# Mutating a minibinder against Escherichia coli RepA

Target, replication protein RepA: MDMRVLRLIKRSPMALDIYCWATYRVSYLKRGTIIPWLGLMEQMGSNYSDVRDFRRRFNDGLEKVQRAWPGLDATPTDKGLLIKPGAPQVPRRKKYRTEGY

Starting binder, 93 residues: HKKHGKKGKKEKEKEEKKEKQLRNLRYMLKSLELFREAFKKIGAPESTIQLMSKLMEKLKKVIEDSKDEDIPEAYVKKLAKMFKKVLKKVFSN

The two are predicted to dock like this:
């Protein structure tokens, strides 16, 4: 992981919250789904007064998360976040060397 | 059909649940590996490195033990809470 990515996440509490949330959410997905923005705001436990403000901050945070987790298959849409199962945290280019863990 | 409606479905659901639990545990472990390497490169204190390493060792043990045993869902959730706490602490500066 690039040091610049680490610093981006350190400066963004939203990015870290998204990272932790996605680690769980993606693990339990069977198939791609769209999570409506209002529903996502409820899941994140945010106290935002306006879903458009939440969406903007979420999208900024998600961009930073995806630099740390390139395999995270999450795409903002007008209806909500399109999120798909199961890409590993690290690209499969060299695959996991330690199968046992 | 009793085998179709009862036994096969229950076993399939049990296997699917375990696969999702293991995926969650492996994702947490991999995330800690990546963050620990990045924090090492920037010269983070040893206490920061050890905090991540201790949780990684616990996750590795649970994954290994799961080859012969089921993992209680409450324990998976406890580990997920620890994961979030560890990351929030190491990123809090």
């Amino acid at each position: 992981m690039d040091m610049r990515v680490l610093r981006l996440i350190k400066r963004s509490p939203m990015a870290l919250d998204i990272y932790c949330w996605a680690t769980y959410r993606v693990s339990y997905l069977k198939r791609g789904t769209i999570i409506p923005w209002l529903g996502l705001m409820e899941q994140m436990g945010s106290n935002y007064s306006d879903v458009r403000d939440f969406r903007r901050r979420f999208n900024d945070g998600l961009e930073k998360v995806q630099r740390a987790w390139p395999g995270l298959d999450a795409t903002p849409t007008d209806k909500g976040l399109l999120i798909k199962p199961g890409a590993p945290q690290v690209p499969r280019r060299k695959k996991y060397r330690t199968e046992g863990y | 059909h009793k085998k179709h409606g009862k036994k096969g479905k229950k076993e399939k659901e049990k296997e699917e649940k375990k696969e999702k639990q293991l995926r969650n545990l492996r994702y947490m472990l991999k995330s800690l590996e990546l963050f620990r390497e990045a924090f090492k490169k920037i010269g983070a204190p040893e206490s920061t490195i050890q905090l991540m390493s201790k949780l990684m060792e616990k996750l590795k043990k649970v994954i290994e033990d799961s080859k012969d045993e089921d993992i209680p869902e409450a324990y998976v959730k406890k580990l997920a809470k620890m994961f979030k706490k560890v990351l929030k602490k190491v990123f809090s500066n």

The site on RepA combined a largely nonpolar helical surface (L6, I9, L16, Y19, C20, T23), an edge around S27, Y28 and K30, and a loop carrying P88, Q89 and V90. The binder met it with helices 1 and 3. All structures and binding effects here are model predictions, and experiments might show otherwise.

## Step 1: F to Y at position 35, I to T at position 42

In binder helix 1, F35 rested on target M1, L6 and Y19, and I42 on M3 and L6. Predicted binding was sharply reduced, and the variant could not be placed reliably. Both mutations brought hydroxyls to a greasy patch, a plausible cost, though neither was isolated.

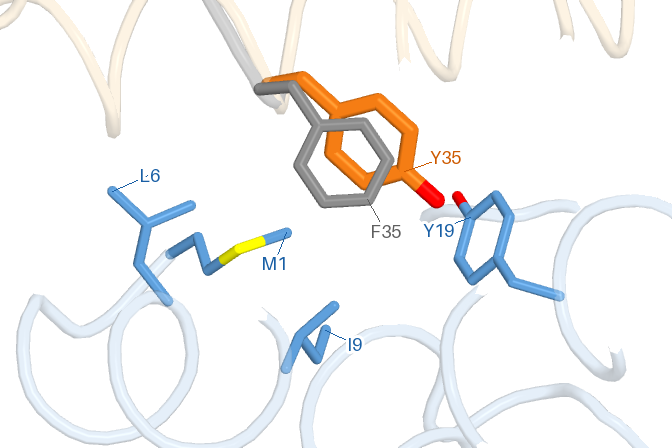
F to Y at position 35, overlaid on the earlier pose near target M1, L6, I9 and Y19, with the old side chain gray, the new one orange and target residues blue. The close-ups each come from a single predicted structure, whose polar contacts are dashed; a bond that most other predictions lack is treated as absent in the text.

## Step 2: E to D at position 16

Binder E16, in helix 1, formed a salt bridge with target K30. Predicted binding was unchanged. The shorter aspartate held no lasting contact, while binder E73 gained a hydrogen bond to target Y28. The bridge seemed dispensable or easily offset.

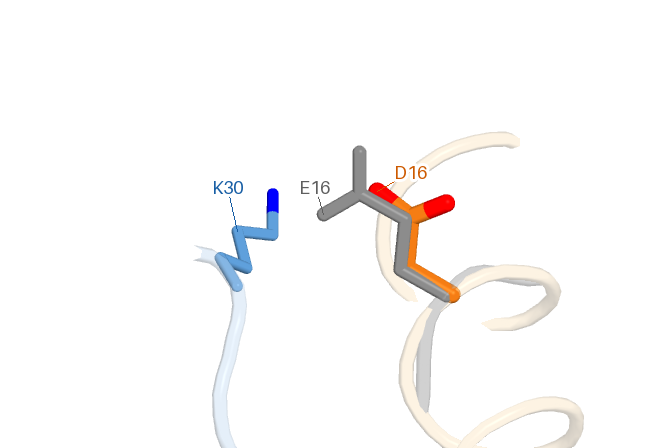
E to D at position 16, beside target K30.

## Step 3: R to N at position 23, L to F at position 87

Binder R23 (helix 1) hydrogen-bonded to the backbone of target S27, and L87 (helix 3) touched target L16. Computed binding fell steeply, leaving no trustworthy arrangement. Asparagine may have lacked reach, or phenylalanine may have crowded the interface.

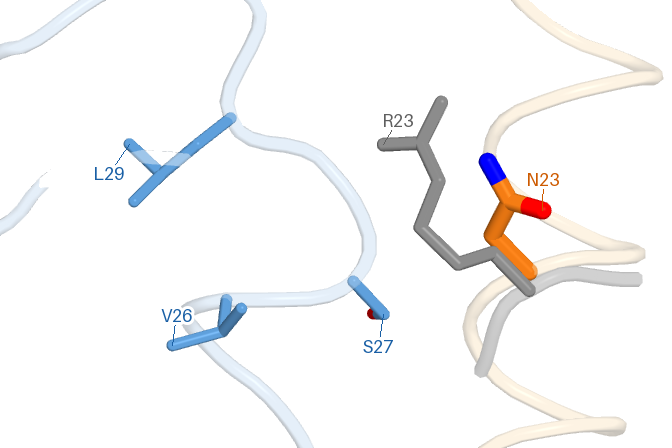
R to N at position 23, near target V26, S27 and L29.

## Step 4: F to W at position 83

Binder F83, in helix 3, lay against target C20 and T23. The predicted effect was strongly negative. Tryptophan kept those partners, but binder S31 lost its hydrogen bonds to target Y19 and Q89, and binder Y27 left target V26. The larger ring probably displaced helix 1.

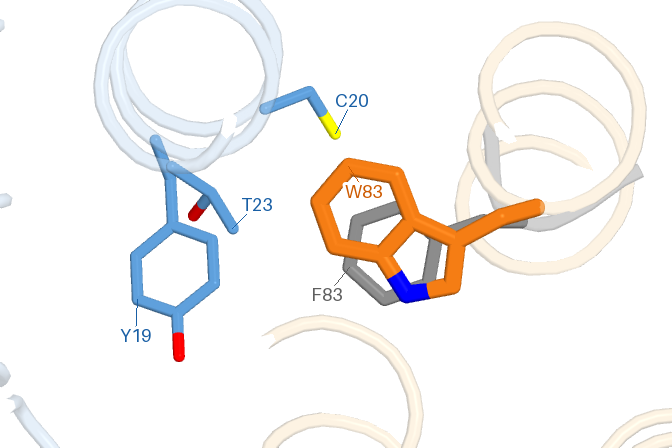
F to W at position 83, with target Y19, C20 and T23.

## Step 5: L to V at position 34, F to Y at position 91

Binder L34 (helix 1) touched target Q89 and V90, while F91 (helix 3) nestled among L6, I9, K10 and L16. The variant was predicted to bind far worse, with its placement uncertain. A buried hydroxyl at 91 or the shorter, less helix-friendly valine could have been responsible.

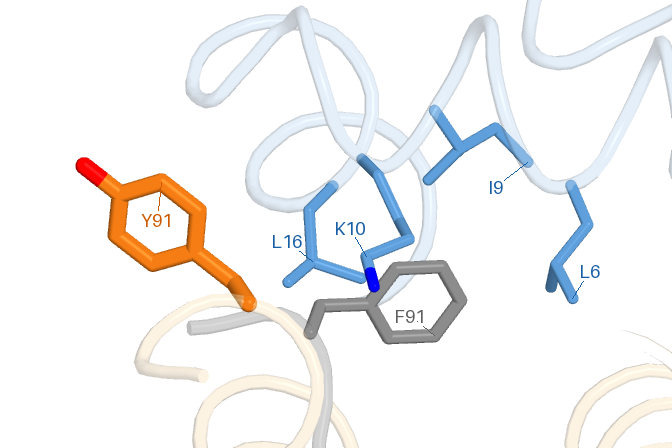
F to Y at position 91, overlaid on the earlier pose near target L6, I9, K10 and L16.

## Step 6: K to L at position 30

Binder K30, in helix 1, leaned on target Q89 and V90. Computed binding stayed level. Leucine only grazed target P88 and V90, suggesting that little depended on the lysine.

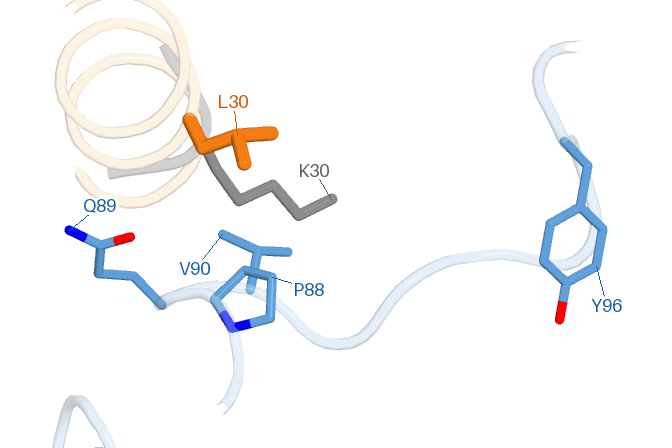
K to L at position 30, by target P88, Q89, V90 and Y96.

## Step 7: K to Q at position 20, N to S at position 93

Binder K20 (helix 1) lay against target Y28 and K30, and the terminal N93 brushed target K10. Predicted binding was improved, and this became the running best. Q20 hydrogen-bonded to the backbone of target Y28, and S93 made a backbone hydrogen bond with target K10. Binder Y27 lost contact with target V26. Removing a positive charge beside target K30 may have helped, but the mutations could not be credited separately.

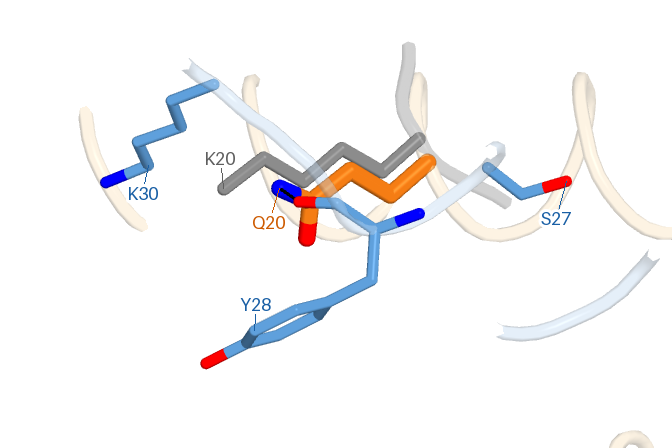
K to Q at position 20, with target S27, Y28 and K30.

## Step 8: F to M at position 35

Binder F35 still covered target M1, L6 and Y19. Computed binding went down sharply. Methionine kept M1 and Y19 but lost L6, so a flexible chain apparently filled this patch less well than the flat ring.

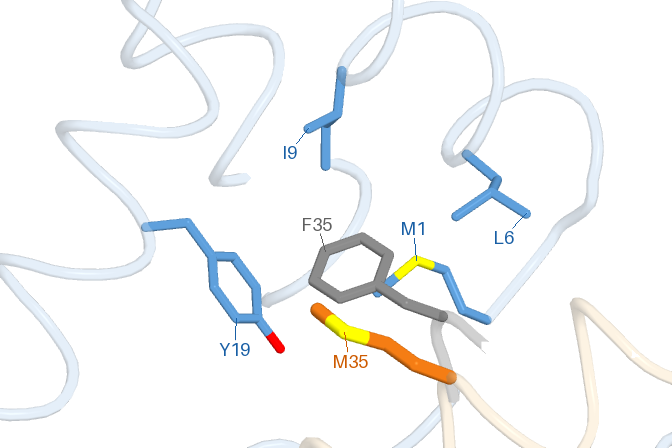
F to M at position 35, among target M1, L6, I9 and Y19.

## Step 9: Y to E at position 27, F to S at position 39

In helix 1 of the running best, Y27 touched target S27 and F39 touched target L6. The predicted effect was heavily negative, and no dependable binding mode emerged. Both mutations traded aromatic rings for polar groups, probably sacrificing nonpolar packing.

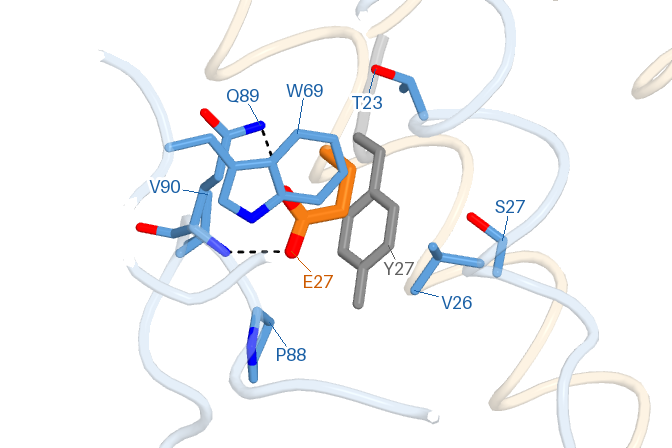
Y to E at position 27, near target T23, V26, S27, W69 and P88 to V90.

## Step 10: Y to L at position 27

Binder Y27, resting on target S27, was now changed alone. The variant was predicted to bind better and was carried forward. Leucine settled against target T23, W69, P88 and Q89. A compact nonpolar side chain seemed to fit this recess between helix and loops better than tyrosine.

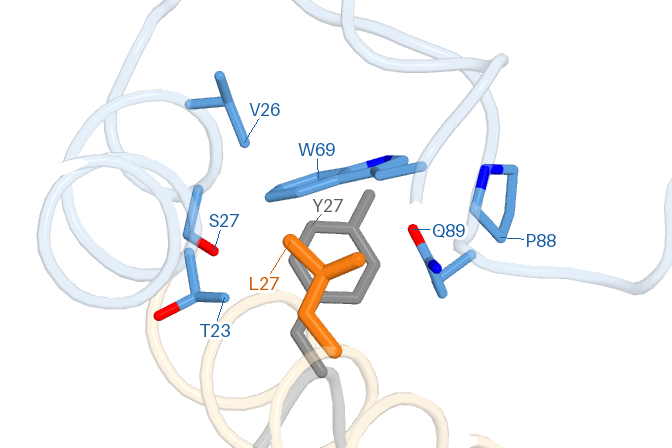
Y to L at position 27, with target T23, V26, S27, W69, P88 and Q89.

## Step 11: L to M at position 34

Binder L34 now only skimmed target M1 and Q89. Predicted binding held steady. Methionine reached target M1 and Y19, while binder K30 lost target V90, perhaps an even trade.

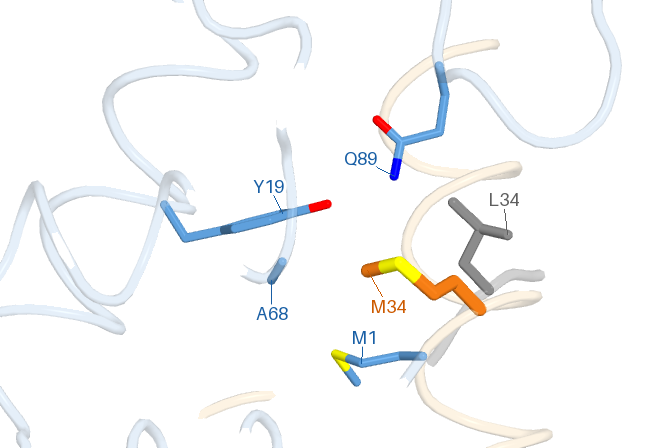
L to M at position 34, near target M1, Y19, A68 and Q89.

## Step 12: K to Y at position 30

Binder K30 again lay along target Q89 and V90. The predicted effect was neutral. Tyrosine touched target V90 and P91; as with leucine, the position appeared tolerant.

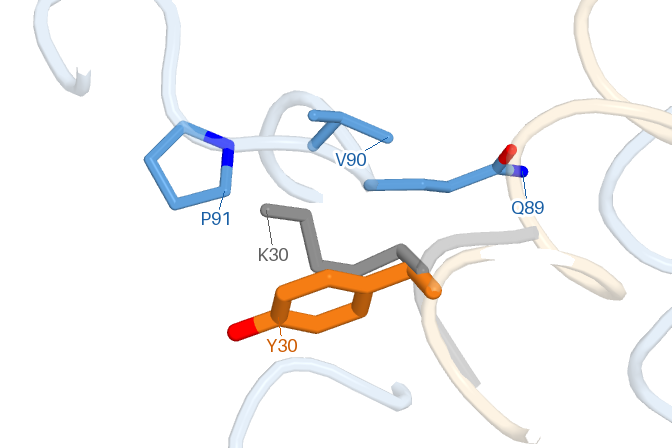
K to Y at position 30, beside target Q89, V90 and P91.

## Step 13: K to M at position 17, Q to M at position 20

Binder K17 and Q20, in helix 1, both touched target Y28, with Q20 also bonding to its backbone. Computed binding did not shift appreciably. Both methionines met Y28, and M20 reached target K30. The lost hydrogen bond was apparently replaceable, in keeping with an uncharged side chain being what mattered at 20.

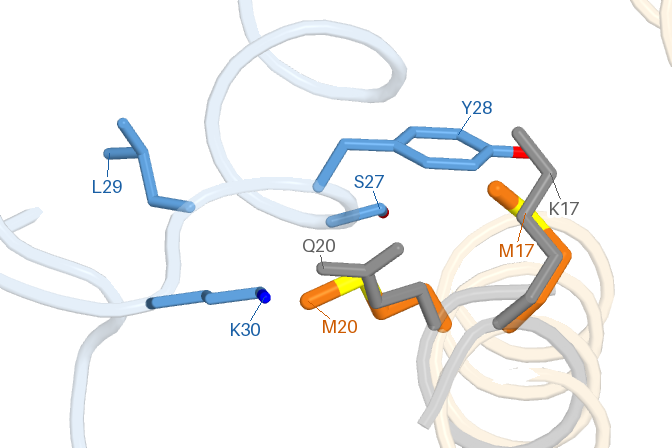
K to M at position 17 and Q to M at position 20, with target S27, Y28, L29 and K30.

## Step 14: Q to M at position 20, N to F at position 24

Binder Q20 bonded to target Y28, and its helix 1 neighbour N24 touched target S27 and Y28, with a backbone hydrogen bond to S27. Predicted binding was essentially unchanged. F24 spread across target T23, Y24, S27 and Y28, and M20 met Y28 and K30. Added packing may simply have offset the lost hydrogen bonds.

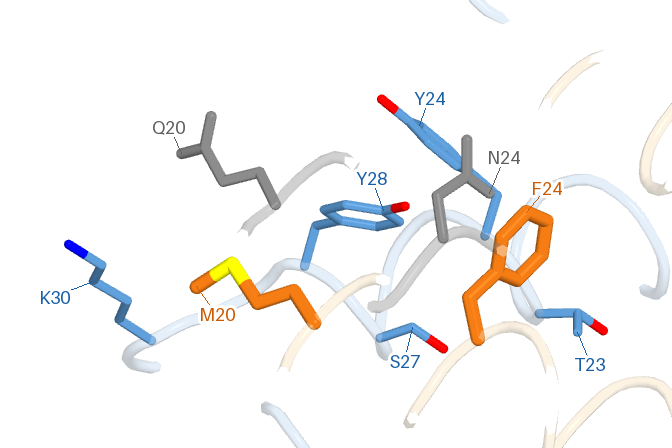
Q to M at position 20 and N to F at position 24, with target T23, Y24, S27, Y28 and K30.

## Step 15: K to R at position 17, F to Y at position 35

Binder K17 rested on target Y28, and F35 on target M1, L6 and Y19. Predicted binding was reduced. Arginine scarcely reached Y28, while tyrosine kept the old ring's partners. Given steps 1 and 8, a poorly accommodated hydroxyl at 35 was the likelier cause, though it was never tested alone.

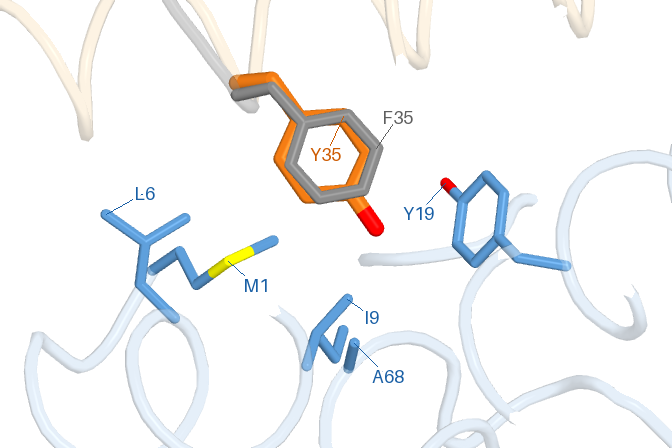
F to Y at position 35, among target M1, L6, I9, Y19 and A68.

## Step 16: K to L at position 17

Binder K17 still lay against target Y28. Computed binding remained about the same. Leucine made only glancing contact with Y28, so this position probably contributed little.

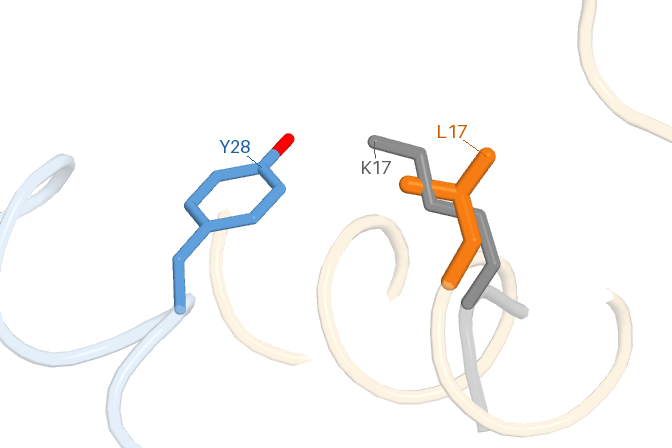
K to L at position 17, beside target Y28.

## The final design

The best design came from step 10: HKKHGKKGKKEKEKEEKKEQQLRNLRLMLKSLELFREAFKKIGAPESTIQLMSKLMEKLKKVIEDSKDEDIPEAYVKKLAKMFKKVLKKVFSS

It carried K to Q at position 20, Y to L at position 27 and N to S at position 93. It was predicted to bind far better than the start, with a confidently modelled interface.

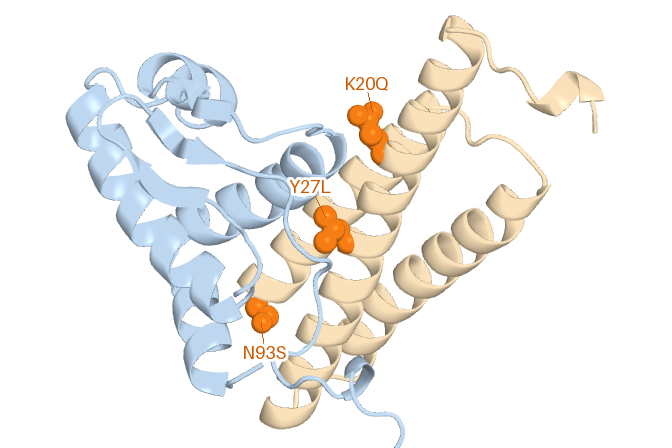
The final complex, with the target pale blue, the binder pale orange and side chains that differ from the start as orange spheres.

## What the predictions favor against RepA

The predictions favored closely fitted nonpolar side chains at the binder's core contacts: leucine at 27 against target T23, W69 and P88, phenylalanine at 35 over M1, L6 and Y19, and phenylalanine at 83 on C20 and T23. Binder F39, I42, L87 and F91 completed the cover of target L6 and L16, and R23 bonded to target S27. These also appeared worth keeping, although they were changed only in pairs.

Near target Y28 and K30, an uncharged glutamine or methionine suited binder position 20. Positions 16, 17, 24 and 30 accepted substitutions without predicted gain, as did 34 with methionine. The changes to avoid were extra bulk at 83, a flexible chain at 35 and, less certainly, hydroxyls or charges in the nonpolar core.